User: How does this starting antibody Fv sit on its target, an amino-acid N-acetyltransferase from Halobacteria?

Starting design: VH: EVQLVESGGGLIQPGGSLRLSCAASGLTLSLVRMSWVRQAPGKGLEWVSVIDVGGKTHYADSVKGRFTISRDNSKNTLYLQMNSLRAEDTAVYYCARISIDISSWGQGTLVTVSS VL: DIQMTQSPSSLSASVGDRVTITCQASQDIDHYLNWYQQKPGKAPKLLIYDASFLQTGVPSRFSGSGSGTDFTFTISSLQPEDIATYYCQQDYNFPWTFGQGTRLEIK

Target: MGSVTLHLAEGDLDYAERLLSRSDLPVEDITASPVEMYYATAAAERIGIGGLEEYGDVGLLRSVVVEPSKRGQGYGSMLCESLETIARDRGVETLYLLTTTASDFFASEGYTTVERSIAPDAVQNTTEFGELCPSTAVCMRKTL

Predicted structure:
Amino acid sequence: MGSVTLHLAEGDLDYAERLLSRSDLPVEDITASPVEMYYATAAAERIGIGGLEEYGDVGLLRSVVVEPSKRGQGYGSMLCESLETIARDRGVETLYLLTTTASDFFASEGYTTVERSIAPDAVQNTTEFGELCPSTAVCMRKTL
Amino acid sequence: EVQLVESGGGLIQPGGSLRLSCAASGLTLSLVRMSWVRQAPGKGLEWVSVIDVGGKTHYADSVKGRFTISRDNSKNTLYLQMNSLRAEDTAVYYCARISIDISSWGQGTLVTVSS
Amino acid sequence: DIQMTQSPSSLSASVGDRVTITCQASQDIDHYLNWYQQKPGKAPKLLIYDASFLQTGVPSRFSGSGSGTDFTFTISSLQPEDIATYYCQQDYNFPWTFGQGTRLEIK
């Protein structure tokens, strides 16, 4: 059973920015938004990234990407579980996310689809919800 | 299935302008990074421009200041506005989605810049 | 700009031969190197990404290796349908750049 180690990427966002850009994902706001970006390693290799934004007892999971060459090995689940543990330890009770392509994966991780309008105002007012993701993105949440 | 169809190529004199279009189906252009890549007859591939998901653009030095990449989300169409055309801009122009492990290309449209 | 130099510029080989093409970057580009195949009259097709990983659906006779500045592309047993021009391309920094291409013919 492999394990994933998360590293806070504060001050060294080069890997995260490259992976986001190369993965067709927004890059520009991760230095300006209140997101904590993490990169993940397994067996000393970088395997992906993920971000958390915290708003009291709710949070936003965003920018979760596994390197294409590392997919199919359970790293996505491990990355999400590690980020959820960090969020839970900080008192987050509910995580929200937007996705256009990964709703089946997040459903398998325990997230359920909800209307965007159900998300708390703090989440709805984020750059991710208001500016970066298209209106067709699916909103999902999980109680931690 | 993703399909990308370029149009708007043709014969133009030096100094002229053309606008290329790339109509997409099976792919929502506002959700992905899109590029133009060109290939002069008998020559290799040259990346021209990219527009990121957030709308940030980059250009090859050879076209910077003369070409503008843009998209119209309501029409799901990518554009390349080409101004001040030169003979060395003669090429087949491809519309492409280029990502880490994803590559989708149109069939190209020929632009010929000649007096 | 990062310059990509391919070698050779053309080659001929027989069906079943092992074919090797090299690509050299003008600076360290880590593993951010891709290989494309372009058949006459067609758009390029991605074969290998991140130096060594096969795109979905690409036959296992194709492979890539290398990092830093020196990269190798190999066809382990050449097939008739492999007639094409092959390009390396870096996506480390803008502007993205391609090698000049290697035209492969079958004897």
């Amino acid at each position: 059973m492999g394990s994933v180690t998360l590293h806070l990427a504060e001050g060294d966002l080069d890997y995260a920015e490259r992976l986001l850009s190369r993965s067709d994902l927004p890059v520009e706001d991760i230095t300006a938004s209140p997101v904590e970006m993490y990169y993940a390693t397994a067996a000393a290799e970088r395997i992906g990234i993920g971000g958390l934004e915290e708003y009291g007892d709710v949070g936003l999971l965003r920018s979760v990407v596994v390197e294409p060459s590392k997919r199919g090995q359970g790293y996505g689940s491990m990355l999400c579980e590690s980020l959820e543990t960090i969020a839970r330890d900080r008192g987050v009770e509910t995580l929200y996310l937007l996705t256009t392509t990964a709703s089946d994966f997040f459903a398998s991780e325990g997230y359920t689809t909800v209307e965007r309008s159900i998300a708390p105002d703090a989440v709805q007012n984020t750059t991710e919800f208001g500016e970066l993701c298209p209106s067709t993105a699916v909103c999902m949440r999980k109680t931690l | 299935e993703v399909q990308l169809v370029e149009s708007g190529g043709g014969l133009i004199q030096p100094g002229g302008s053309l606008r290329l279009s790339c109509a997409a189906s099976g792919l929502t252009l506002s959700l992905v990074r899109m590029s133009w890549v060109r290939q002069a007859p008998g020559k290799g591939l040259e990346w021209v421009s990219v527009i990121d998901v957030g709308g940030k653009t980059h250009y090859a030095d050879s076209v910077k200041g003369r070409f503008t990449i843009s998209r119209d989300n309501s029409k799901n169409t990518l554009y390349l506005q080409m101004n001040s055309l030169r003979a060395e801009d003669t090429a087949v122009y491809y519309c492409a989605r280029i990502s880490i492990d994803i590559s989708s290309w149109g069939q190209g449209t020929l632009v010929t810049v000649s007096s | 700009d990062i310059q990509m130099t391919q070698s050779p510029s053309s080659l001929s080989a027989s069906v079943g031969d092992r074919v090797t093409i090299t690509c050299q970057a003008s600076q360290d580009i880590d593993h951010y190197l891709n290989w494309y195949q372009q058949k006459p009259g067609k758009a390029p097709k991605l074969l290998i990404y991140d130096a060594s990983f096969l795109q979905t659906g690409v036959p296992s006779r194709f492979s890539g290796s290398g990092s830093g500045t020196d990269f190798t592309f190999t066809i382990s047993s050449l097939q008739p349908e492999d007639i094409a021009t092959y390009y390396c391309q870096q996506d480390y920094n803008f502007p993205w750049t391609f090698g000049q291409g290697t035209r492969l013919e079958i004897k």

Model: It centers on target Arg22 and Asp24. Light-chain Asp50 and Asp91 form salt bridges with Arg22, and heavy-chain Arg97 pairs with Asp24. All structures and outcomes here are computed, with no experimental confirmation.

Numbering runs sequentially along each chain, and residues without a chain label are the target's. Each step is compared with the template, the best design so far.

User: Heavy-chain Arg33 hydrogen-bonds to Ser21 and touches Arg22 and Asp24; light-chain Asp30 grazes Arg46, and light-chain Tyr92 meets Arg18. Is predicted binding lower or higher after heavy-chain R33K with light-chain D30T/Y92F?

Model: Neither; essentially the same, so the template stays. Lysine loses the Ser21 bonds, threonine finds no steady partner, and phenylalanine keeps the Arg18 contacts.

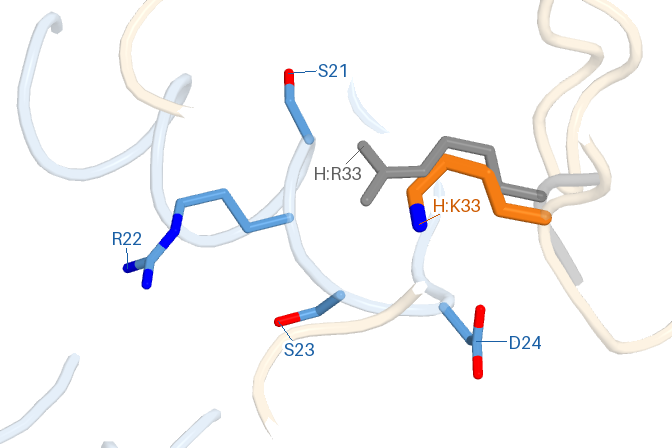
Heavy-chain R33K, old side chain gray and new orange, with target Ser21 through Asp24 in blue. The close-ups each come from a single predicted structure, whose polar contacts are dashed; the description keeps to bonds found in a majority of the models.

User: Good or bad for binding: heavy-chain R33I, at that same Ser21 contact?

Model: Bad, by prediction. Isoleucine touches Ser21 without hydrogen bonding, and heavy-chain Ser99 loses its bond to Arg22. Since lysine is tolerated, length or positive charge may matter more than the Ser21 bonds.

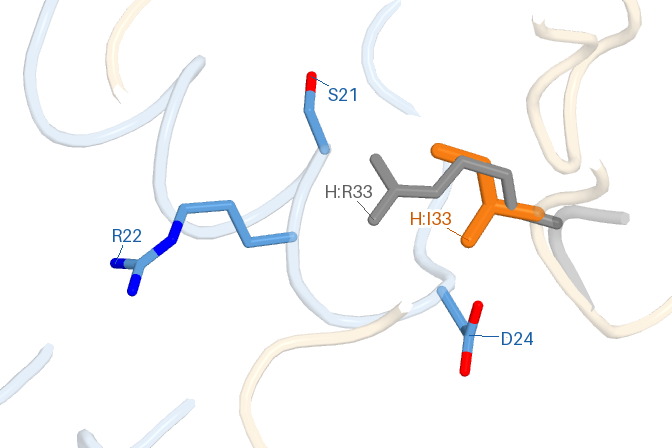
Heavy-chain R33I with target Ser21, Arg22 and Asp24.

User: Light-chain Asp30 hardly reaches Arg46. Is modelled binding stronger or weaker with D30E?

Model: Neither; about equal. The longer glutamate forms a salt bridge with Arg46, perhaps offset by the cost of shedding water.

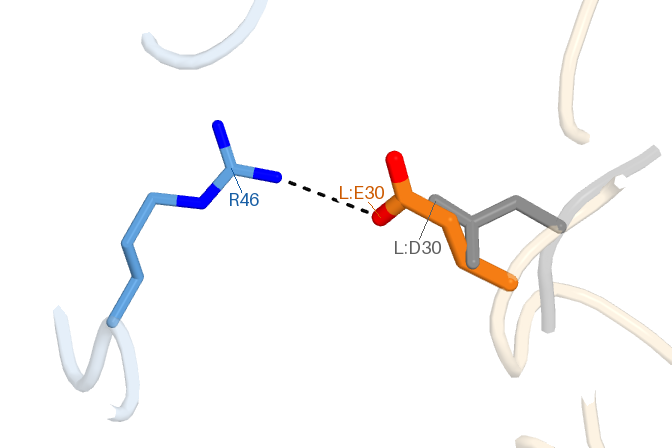
Light-chain D30E with target Arg46.

User: Light-chain Asn93 brushes Arg18. Is predicted binding lower or higher after N93Q?

Model: Essentially the same. The longer amide still only skims Arg18.

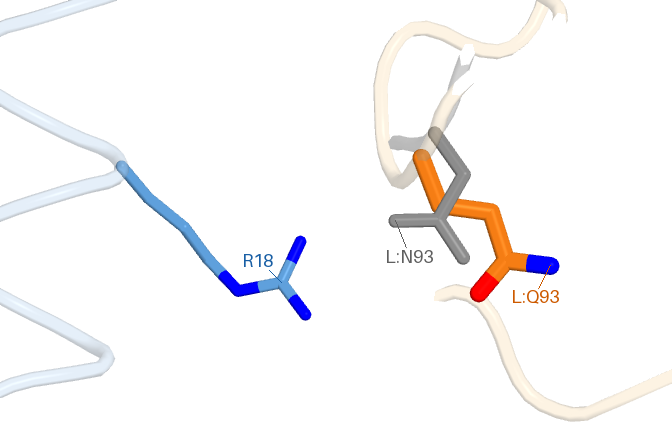
Light-chain N93Q with target Arg18.

User: Good or bad: heavy-chain L31Y/R33A with light-chain Y92F, replacing contacts to Pro134, Ser21 and Arg18 respectively?

Model: Bad for predicted binding. Tyrosine adds a hydrogen bond to Thr136, but alanine gives up Ser21 and Arg22, and phenylalanine loses the backbone bond to Arg18. Removing the arginine is a plausible cause, though not isolated here.

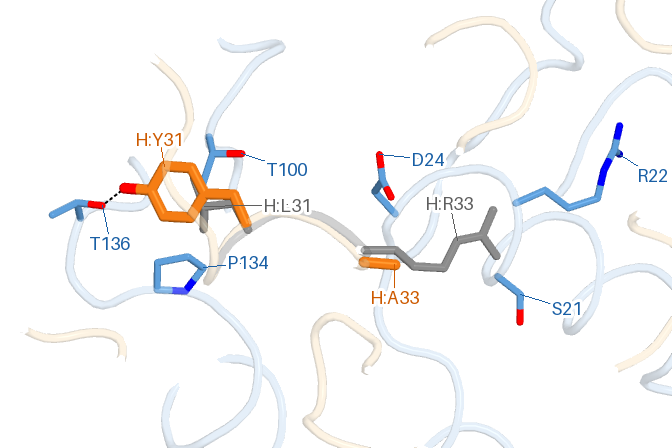
Heavy-chain L31Y/R33A with target Ser21, Arg22, Asp24, Pro134 and Thr136.

User: Light-chain Phe53 rests against Ser69. Pick the word for binding with F53L: stronger or weaker?

Model: Stronger in the prediction, and this becomes the template. Leucine touches both Pro68 and Ser69. Light-chain His31 and Tyr32 gain hydrogen bonds to Glu67, and heavy-chain Asp52 to Ser21, although heavy-chain Ser99 and Asp101 lose contacts. The smaller side chain probably lets the light chain settle closer.

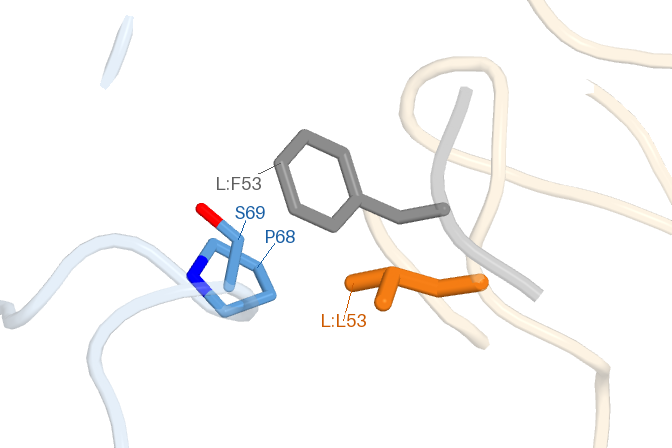
Light-chain F53L with target Pro68 and Ser69.

User: Heavy-chain Ile100 lies against Arg22 and Pro68. Is computed binding lower or higher after I100A?

Model: Higher, so the replacement joins the template. Alanine keeps the packing and backbone hydrogen bond with Arg22 but releases Pro68. Heavy-chain Asp52 loses its Ser21 bond, and light-chain Asp91 its packing against Arg22. Lost contacts alone do not explain a gain; relief of crowding might.

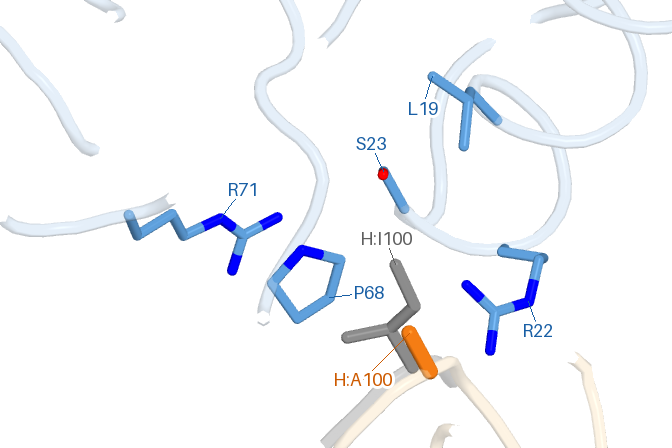
Heavy-chain I100A with target Leu19, Arg22, Pro68 and Arg71.

User: Good or bad: heavy-chain D101G with light-chain D30Y/D91Y? These aspartates respectively graze Arg71, graze Arg46 and pair with Arg22.

Model: Very bad for predicted binding, and no reliable placement emerges. Trading a charged partner of Arg22 for a bulky ring is a likely cause, but the three replacements cannot be separated.

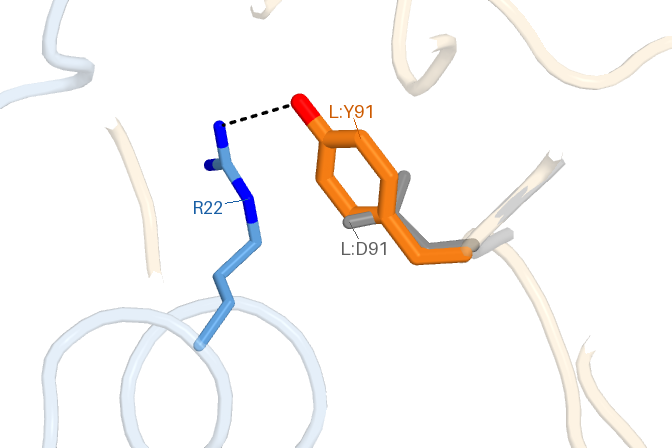
Light-chain D91Y with target Arg22.

User: Heavy-chain Arg97 pairs with Asp24, light-chain Tyr32 contacts Arg18, Arg22 and Glu67, and light-chain Tyr92 holds Arg18. Stronger or weaker with heavy-chain R97Y and light-chain Y32S/Y92M?

Model: Predicted to be far weaker, with the complex too uncertain to read contacts from. Removing a salt bridge and two rings together probably strips the central site of support.

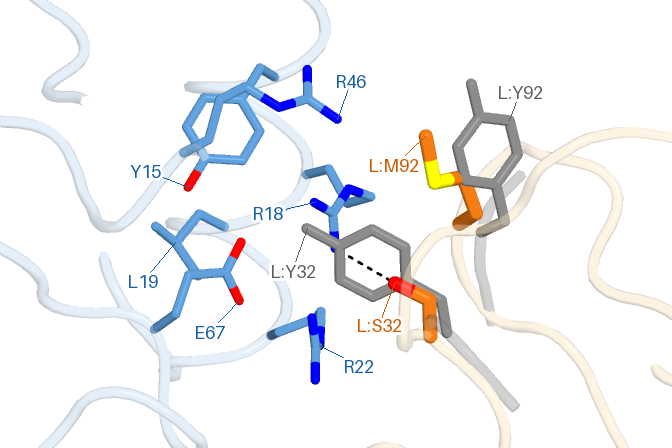
Light-chain Y32S/Y92M with target Arg18, Leu19, Arg22 and Glu67.

User: Light-chain Asn93 now hydrogen-bonds to Arg18. Is expected binding lower or higher after N93G?

Model: Neither. Glycine makes no lasting contact, which suggests that bond is dispensable. The template stays.

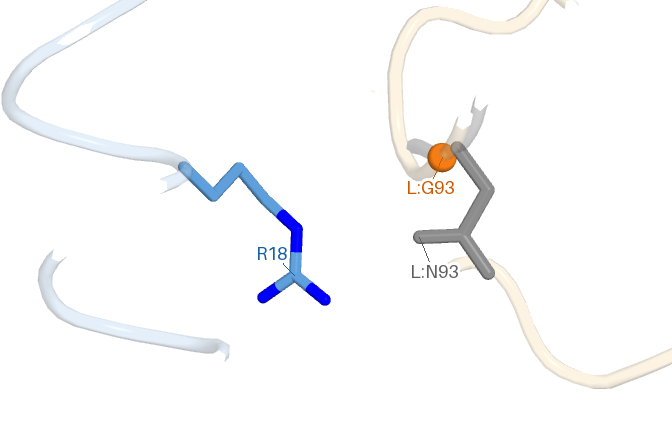
Light-chain N93G with target Arg18.

User: Good or bad: light-chain D30E/Y92F/W96L? The aspartate skims Arg46, the tyrosine holds Arg18, and the tryptophan has no consistent target contact.

Model: Good for predicted binding, and all three enter the template. Glutamate pairs with Arg46, phenylalanine retains Arg18, and leucine stays off the target. Heavy-chain Asp101 gains a salt bridge with Arg71 and light-chain Asp91 packs against Arg22, while heavy-chain Arg33 and light-chain Asn93 each lose a hydrogen bond. No single replacement earns the credit, particularly as D30E alone is neutral in the starting design.

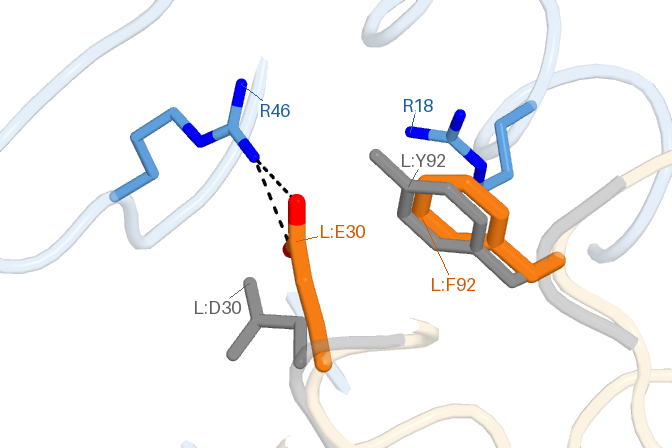
Light-chain D30E/Y92F with target Arg18 and Arg46.

User: Heavy-chain Ala100 sits against Arg22. Is modelled binding stronger or weaker with A100I?

Model: Weaker. Isoleucine regains Pro68, but light-chain Leu53 loses it, and light-chain His31 and Tyr32 lose their Glu67 bonds. This supports the idea that bulk here hinders the light chain's fit.

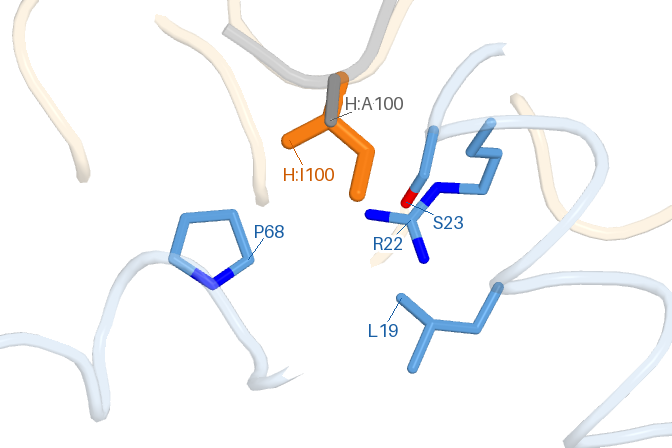
Heavy-chain A100I with target Leu19, Arg22 and Pro68.

User: Light-chain Leu53 touches Pro68 and Ser69, light-chain Phe92 holds Arg18, and light-chain Phe94 brushes Ser21. Is predicted binding lower or higher after L53F/F92Y/F94Y?

Model: Lower. Light-chain Tyr94 hydrogen-bonds to Ser21 and the Arg18 contacts persist, but Pro68 passes from light-chain position 53 to heavy-chain Ala100 and Asp101, and light-chain His31 loses its Glu67 bond. Undoing F53L is the likeliest cause, given its benefit alone.

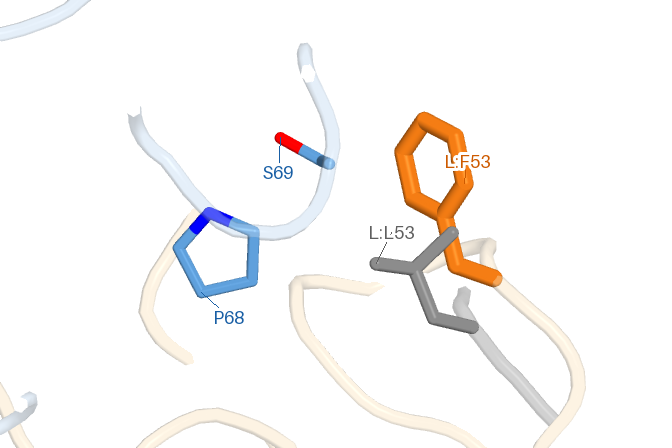
Light-chain L53F with target Pro68 and Ser69.

User: Heavy-chain Leu31 leans on Pro134. Good or bad for computed binding: L31Y alone?

Model: Neither good nor bad. Tyrosine also rests on Pro134, which further implicates R33A in the earlier combined loss.

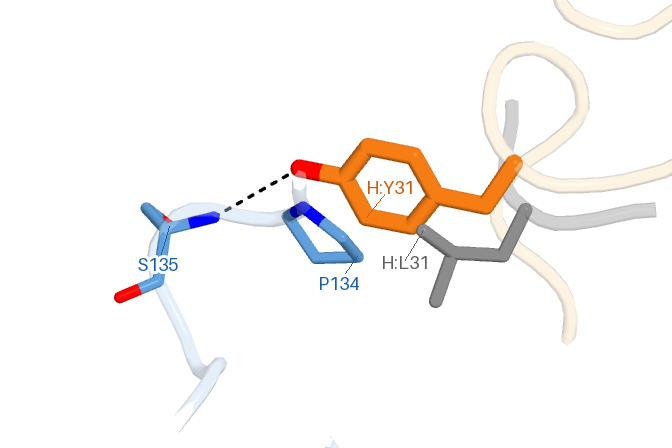
Heavy-chain L31Y with target Pro134 and Ser135.

User: In this template, light-chain Asn93 only grazes Arg18. Stronger or weaker with N93G?

Model: About equal in predicted binding. Glycine again has no steady partner, so this side chain seems to contribute little.

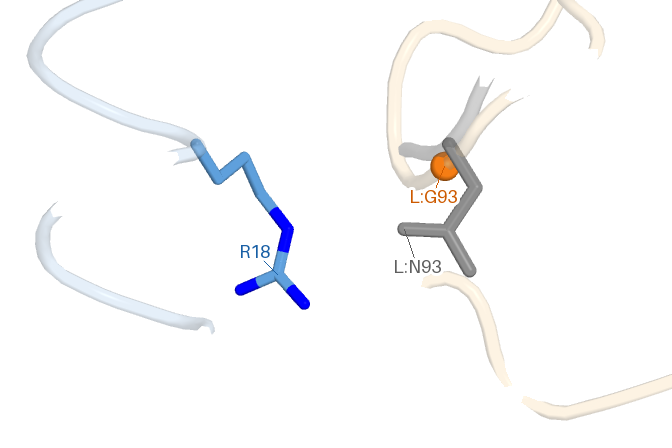
Light-chain N93G with target Arg18.

User: Back at the Pro134 contact, is expected binding lower or higher after heavy-chain L31V?

Model: Essentially the same, leaving the template unchanged. Valine still reaches Pro134, a contact that apparently tolerates several sizes.

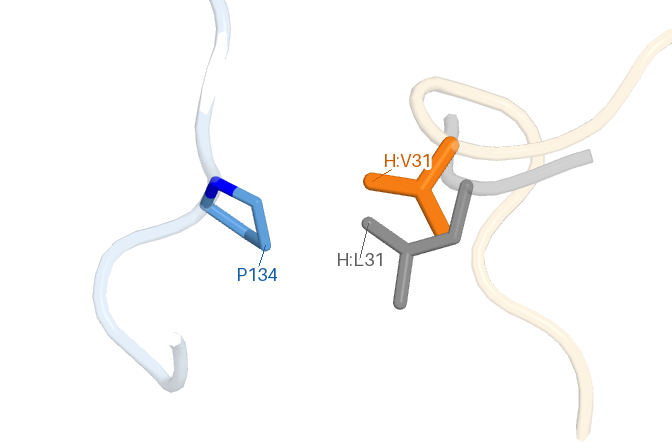
Heavy-chain L31V with target Pro134.

User: Which design comes out best?

Model: The one carrying heavy-chain I100A and light-chain D30E/F53L/Y92F/W96L. It is predicted to bind far better than the start, with a confidently modelled interface.

Final design: VH: EVQLVESGGGLIQPGGSLRLSCAASGLTLSLVRMSWVRQAPGKGLEWVSVIDVGGKTHYADSVKGRFTISRDNSKNTLYLQMNSLRAEDTAVYYCARISADISSWGQGTLVTVSS VL: DIQMTQSPSSLSASVGDRVTITCQASQDIEHYLNWYQQKPGKAPKLLIYDASLLQTGVPSRFSGSGSGTDFTFTISSLQPEDIATYYCQQDFNFPLTFGQGTRLEIK

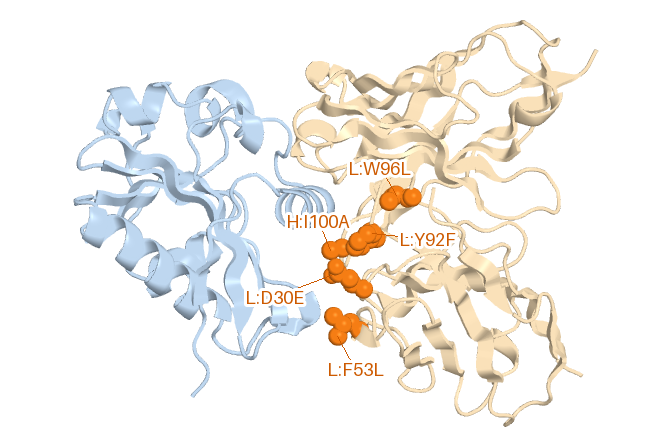
The final complex, target pale blue and binder pale orange, with side chains that differ from the start as orange spheres.

User: What does this target want from a binder?

Model: The predictions favor complementary charges at the center: light-chain Asp50 and Asp91 around Arg22, and heavy-chain Arg97 against Asp24. They also favor rings at light-chain 32 and 92 beside Arg18. Those preferences rest on contacts and combined replacements. Single replacements support a small alanine at heavy-chain 100 and leucine at light-chain 53, by Pro68, while heavy-chain 33 appears to prefer a long, positive side chain.

Heavy-chain 31 and light-chain 93 are permissive, and an added salt bridge to Arg46 need not help by itself. The predictions argue against crowding Pro68, putting a shorter nonpolar residue at heavy-chain 33, or stripping the charged and aromatic partners from Arg18, Arg22 and Asp24.